# Nanobody mutations against the toxin RelE

The target is the addiction module toxin RelE from unclassified Theionarchaea, possibly one domain of it.

Target sequence: MSYDLTFSALALKKLKKLDKRNALHILKKLEKIAHSPAHFLEPLRRINAYKVRAGDYRIIVECDHEQEILFVMTLGHRSAIYKEIQRFKI

Starting nanobody, numbered sequentially along the chain: EVKLVESGGGLVQPGGSLRLSCAASGSVSSLKAMGWYRQTPGKQRDLVADIGRLGGAVYGDSVKGRFTISRDNTKNTVYLQMNSLKPEDTAVYYCYGQLSILKFYWGQGTQVTVSS

A model of the two together, with the target as the first chain:
Amino acid sequence: MSYDLTFSALALKKLKKLDKRNALHILKKLEKIAHSPAHFLEPLRRINAYKVRAGDYRIIVECDHEQEILFVMTLGHRSAIYKEIQRFKI
Amino acid sequence: EVKLVESGGGLVQPGGSLRLSCAASGSVSSLKAMGWYRQTPGKQRDLVADIGRLGGAVYGDSVKGRFTISRDNTKNTVYLQMNSLKPEDTAVYYCYGQLSILKFYWGQGTQVTVSS
């Protein structure tokens, strides 16, 4: 049984703007992670969230182990996502 | 079934602040995320903010840096602190609760008007 995969409205918007090949690559990676999250998640320092690598893309997720939910907060190209990670002060 | 009730809307001057609340009741343990959209007449709905169960928050570009979403899971309530308000923030603000990728509950909306 895998975690429930959900997406923020922002993450869905960004995913729909990617070309089909990159979007499919990201979705395949997320599906794999949902089956076994502990092996793929890199903790972020200042927030209770994780970074996931999918080729040149980075995906920021919350992982709720109690409810078994993987919540995709945002995603983007590795060159652009760094500034967004630094600003997760909420 | 989940019921969402917004409060805290009103009239405020430019540069002012408001805090919106959205209380969820019913089968609330099934909600995976909550958030806010806004609707200006004649325009498409605009994402304001979305927050996961553990507090991970994202914002629309037009409100980033001015608005803060937060969530109190013990009260099943989401809040939107709106600072540095501008006339273009005038809209009906709708709370939503997400059960799944395709299934959402929506509140009835609360009017926010920013005018001098």

All structures and binding effects here are computational predictions, with no experimental measurement behind them.

## V58Y

What happens when a large aromatic replaces valine in CDR2 of the starting design, our first reference? Predicted binding is much weaker. V58 rests against the target's L10 and M73, whereas the mutant has no reliable pose. Tyrosine may be hard to accommodate in this sequence context, so valine stays.

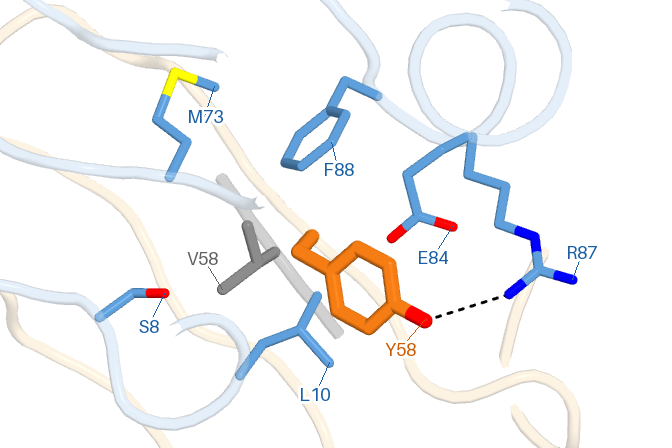
V58Y, with the old side chain gray, the new one orange and target residues blue, including L10, M73 and F88. These views use one predicted model apiece and draw its polar contacts as dashes; only those that persist from model to model count as bonds in the text.

## A57T

Can the neighboring CDR2 alanine become threonine? This mutant is predicted to bind far worse and is dropped. A57 only grazes the target's M73 and F88, yet threonine leaves the complex without a dependable model. A larger, branched side chain may disturb the loop's shape.

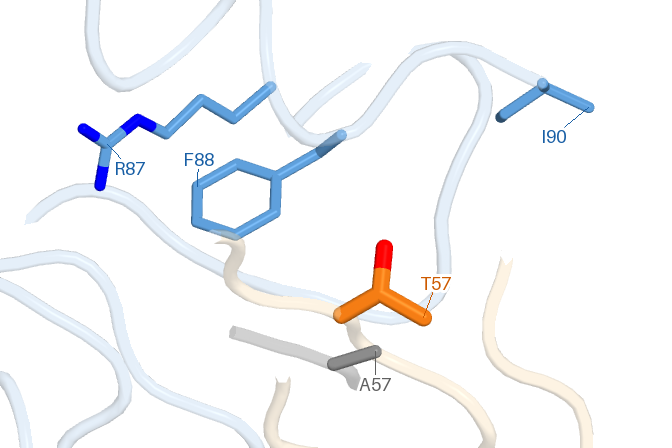
A57T beside target residues R87, F88 and I90.

## A57N

How does asparagine fare there? Predicted binding is reduced, so alanine remains. N57 brushes the same target residues. The binder's V58 gains contact with target F88, while binder K64 meets target R87, bringing positive charges together. That repulsion may contribute, and both mutations suggest that position 57 prefers a small residue.

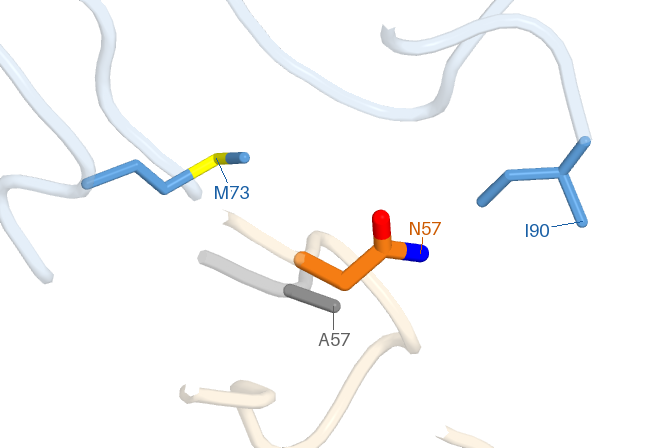
A57N near target residues M73 and I90.

## G55D + V58K

What follows from placing opposite charges in CDR2? The modelled interaction gets much weaker, and neither mutation is kept. No trustworthy pose emerges. In the reference, G55 hydrogen-bonds through its backbone to target E62, which could repel aspartate, and V58 lies on nonpolar L10 and M73, which may suit lysine poorly. Either mutation could be responsible.

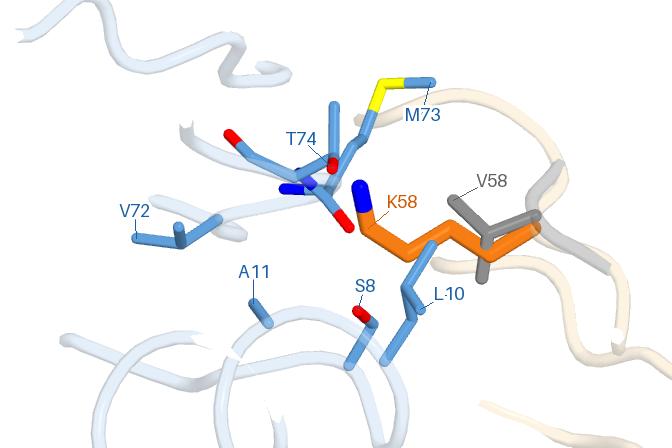
V58K laid onto the earlier design's pose, near target residues L10, M73 and T74.

## I101T

What does a smaller, polar residue do in CDR3? Predicted binding is greatly improved, and this mutant becomes the reference. Isoleucine leans on target F7, while threonine hydrogen-bonds to that residue's backbone and contacts L12. The hydroxyl probably satisfies a polar group on the strand, which isoleucine cannot do.

Elsewhere, binder K32 gains target F71. Binder L47 loses its contact with target A9, and binder D50 loses both its packing against S8 and its hydrogen bond to the A9 backbone.

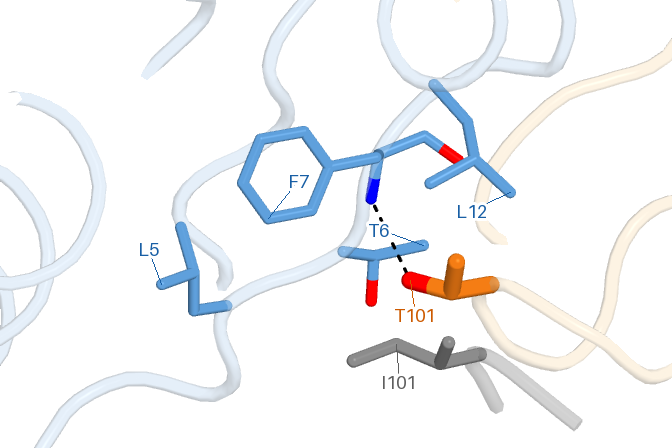
I101T with target residues T6, F7 and L12.

## L54K

Is lysine a useful substitute for this CDR2 leucine? The mutant is predicted to bind much worse and is set aside. L54 lies against the target's E62 and D64 and bonds to E62 through its backbone. Those acids might seem to invite a positive charge, but no credible pose is found. Leucine's compact nonpolar shape may matter more.

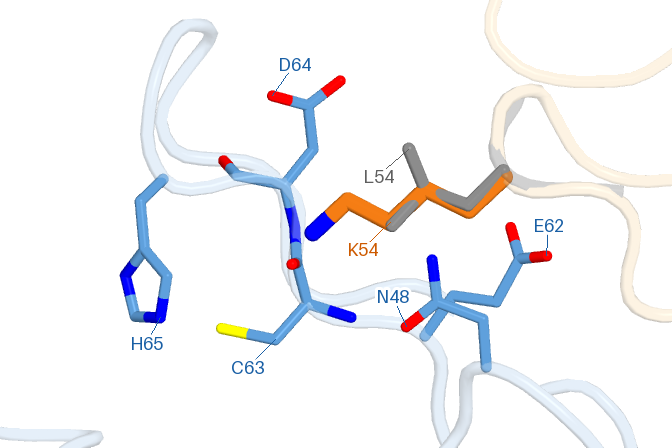
L54K laid onto the earlier design's pose, near target residues N48, E62 and D64.

## K32Q

Does this CDR1 position need its charge? Predicted binding is far weaker with glutamine, so lysine stays. K32 forms a salt bridge with target D4 and lies across T6, I69 and F71. Q32 retains only I69 and F71, while binder L54 picks up target N48. Losing the charge pair is the likeliest cause.

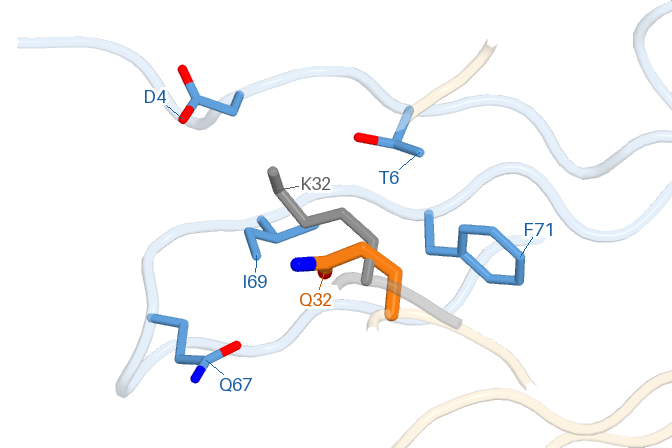
K32Q with target residues D4, T6, I69 and F71.

## D50M + V58Y

What if tyrosine at 58 comes with methionine at 50, both in CDR2? The modelled interaction gets stronger, and both mutations enter the reference.

D50 only skims the target's S8 and F71, whereas M50 settles against S8, F71 and M73, a largely nonpolar patch that should suit it. Y58 keeps valine's contact with target L10, exchanges M73 for T74, E84, R87 and F88, and hydrogen-bonds to E84. The binder's A57 and Y59 gain backbone-to-backbone hydrogen bonds with target K89 and R87, respectively. Binder L54 gains target N48, and framework Y37 loses target A9.

V58Y alone is strongly unfavorable in the starting design, so context matters. M50, T101 or both may make the difference, but these mutants cannot tell us which.

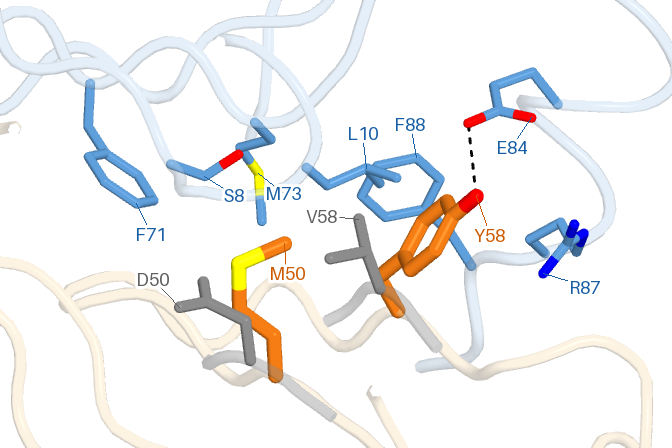
D50M + V58Y with target residues including L10, F71, M73, E84 and F88.

## R53H + Y59V

Can CDR2 take shorter side chains at these positions? Predicted binding is weaker, and the reference stands. R53 makes a salt bridge with target D64, a backbone hydrogen bond to E62 and a contact with I69; histidine offers only a hydrogen bond to D64. V59 hardly reaches target R87, losing tyrosine's backbone pairing there and its packing against K89.

Binder Y58 gains a hydrogen bond to target R87, while binder L54 loses target N48. The losses at either mutated position could explain the decline.

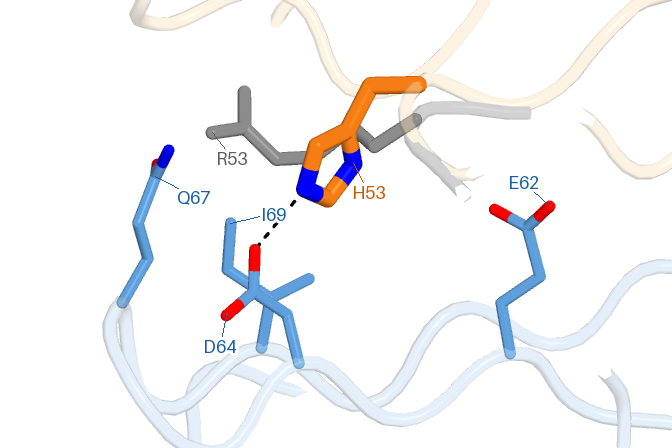
R53H with target residues E62, D64 and I69.

## L54I

What about leucine's isomer at 54? Predicted binding is essentially unchanged, and leucine is retained. Isoleucine preserves the backbone bond to target E62 and the packing against E62 and D64, trading N48 for C63. Similar nonpolar bulk seems to serve equally well.

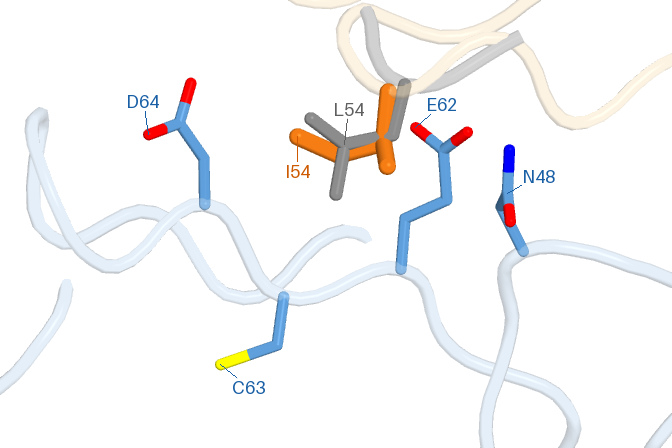
L54I among target residues N48, E62, C63 and D64.

## S100G

Does removing this CDR3 side chain matter? The mutant is predicted to bind about as well as the reference, which keeps serine. Both residues make only glancing contact with target T6, so the side chain probably contributes little.

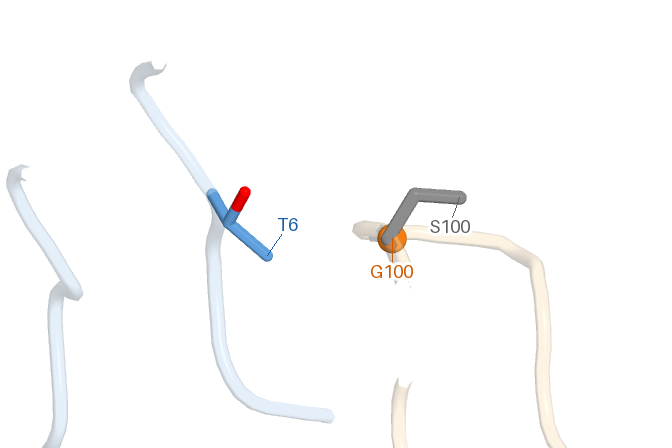
S100G beside target residue T6.

## Q98T

How does threonine do at this other CDR3 position? The modelled interaction gets weaker, so glutamine stays. Q98 hydrogen-bonds to the backbone of target F7, while T98 merely brushes T6, F7 and F71. Binder R53 also loses target I69. Threonine is probably too short to reach glutamine's partner.

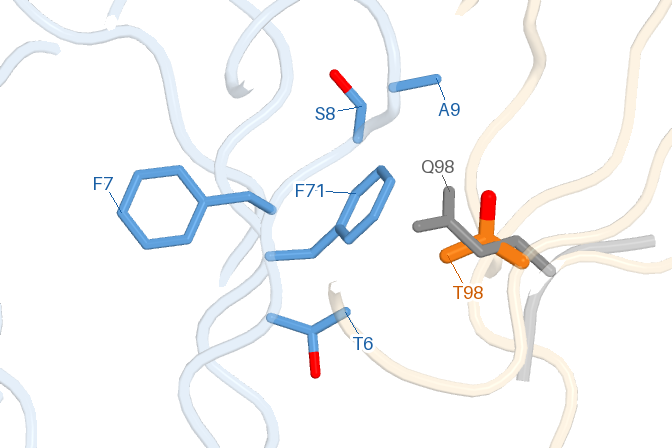
Q98T with target residues including T6, F7 and F71.

## L54A + Y58F

What is the effect of trimming both CDR2 side chains? Predicted binding is sharply reduced, and the pair is discarded. A54 has backbone bonds to target N48 and E62 but no longer packs against N48 or D64. F58 holds target L10, T74 and F88, yet loses R87 and, lacking a hydroxyl, its hold on E84. Both losses are plausible causes, and their shares are unknown.

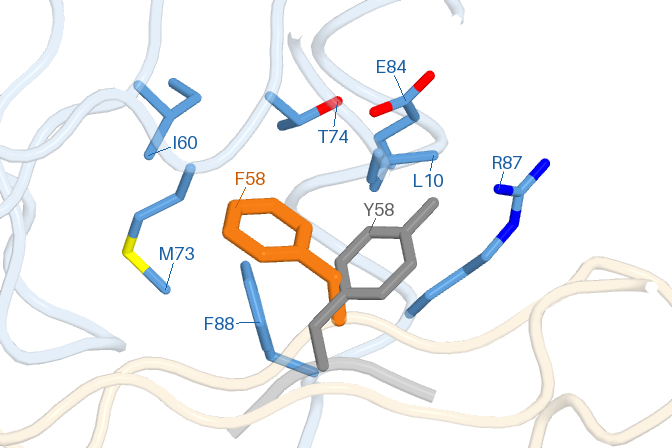
Y58F with target residues including L10, E84, R87 and F88.

## G56A

What does adding a methyl group to this CDR2 glycine do? The mutant is predicted to bind better and becomes the reference. A56 keeps the backbone hydrogen bond to target E62 and adds packing against E62 and M73. Binder L54 switches from packing against target N48 to a backbone bond with it. The methyl likely fills a small gap and may steady the loop.

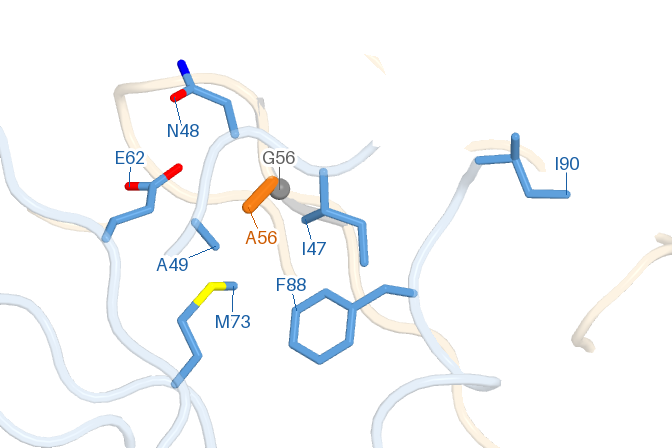
G56A with target residues including N48, E62 and M73.

## G55Y + T101S

How does an aromatic in CDR2 combine with serine in CDR3? Predicted binding stays about the same, and neither mutation is adopted. Y55 makes only the backbone bond to target E62 that glycine makes. S101 keeps the hydrogen bond to the target's F7 backbone but loses L12, and binder L54 loses its bond to target N48. The hydroxyl may be what counts at 101, although the two mutations could offset each other.

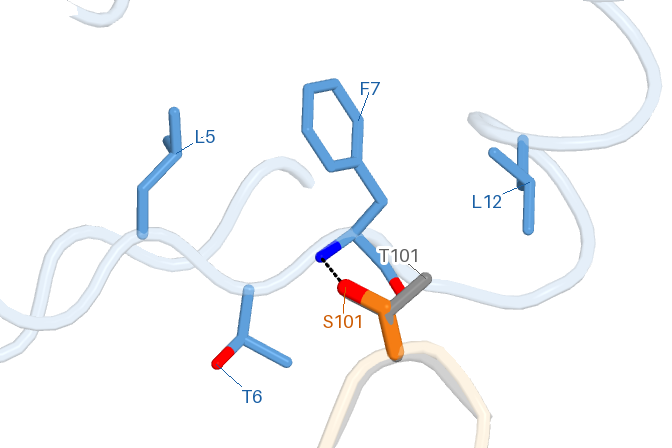
T101S with target residues T6, F7 and L12.

## L54R

Can arginine take the place of leucine at 54? Predicted binding is far weaker, so leucine remains. L54 has backbone bonds to target N48 and E62 and rests on E62 and D64, but the mutant cannot be placed with confidence. As with lysine, a long, charged side chain seems a poor fit despite the nearby acids.

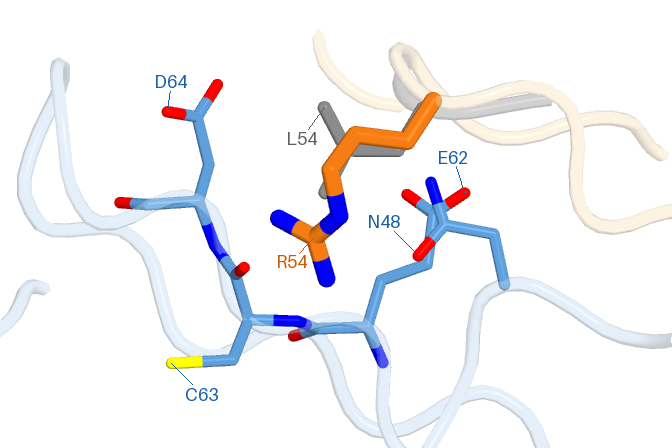
L54R laid onto the earlier design's pose, near target residues N48, E62 and D64.

## The resulting design and what RelE favors

The best design carries D50M + G56A + V58Y + I101T. It is predicted to bind far better than the start, with a confidently modelled interface.

Final sequence: EVKLVESGGGLVQPGGSLRLSCAASGSVSSLKAMGWYRQTPGKQRDLVAMIGRLGAAYYGDSVKGRFTISRDNTKNTVYLQMNSLKPEDTAVYYCYGQLSTLKFYWGQGTQVTVSS

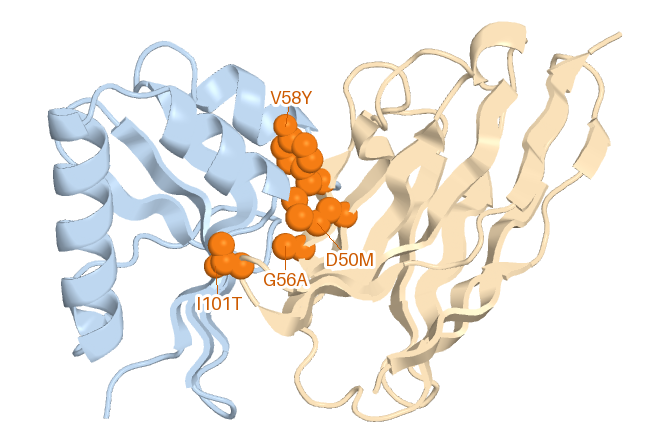
The whole final complex, with the target pale blue, the binder pale orange and side chains that differ from the start as orange spheres.

The predictions favor hydrogen-bonding side chains facing the target's F7 backbone: glutamine at binder position 98 and a small hydroxyl-bearing residue at 101. They also favor lysine at 32 opposite target D4 and, less conclusively, arginine at 53 opposite target D64.

In CDR2, the backbone from 53 to 56 holds target E62, with leucine or isoleucine preferred at 54 and alanine at 56. M50 covers target F71 and M73, while Y58 spans target L10, E84 and F88. These two are favored together in a design that already has T101. Binder A57 and Y59 add backbone pairing with target K89 and R87.

The predictions argue against positive charge at 54, threonine or asparagine at 57, a neutral residue at 32 and a shorter one at 98. The pairs G55D + V58K, R53H + Y59V and L54A + Y58F are also disfavored, as is V58Y alone in the starting sequence.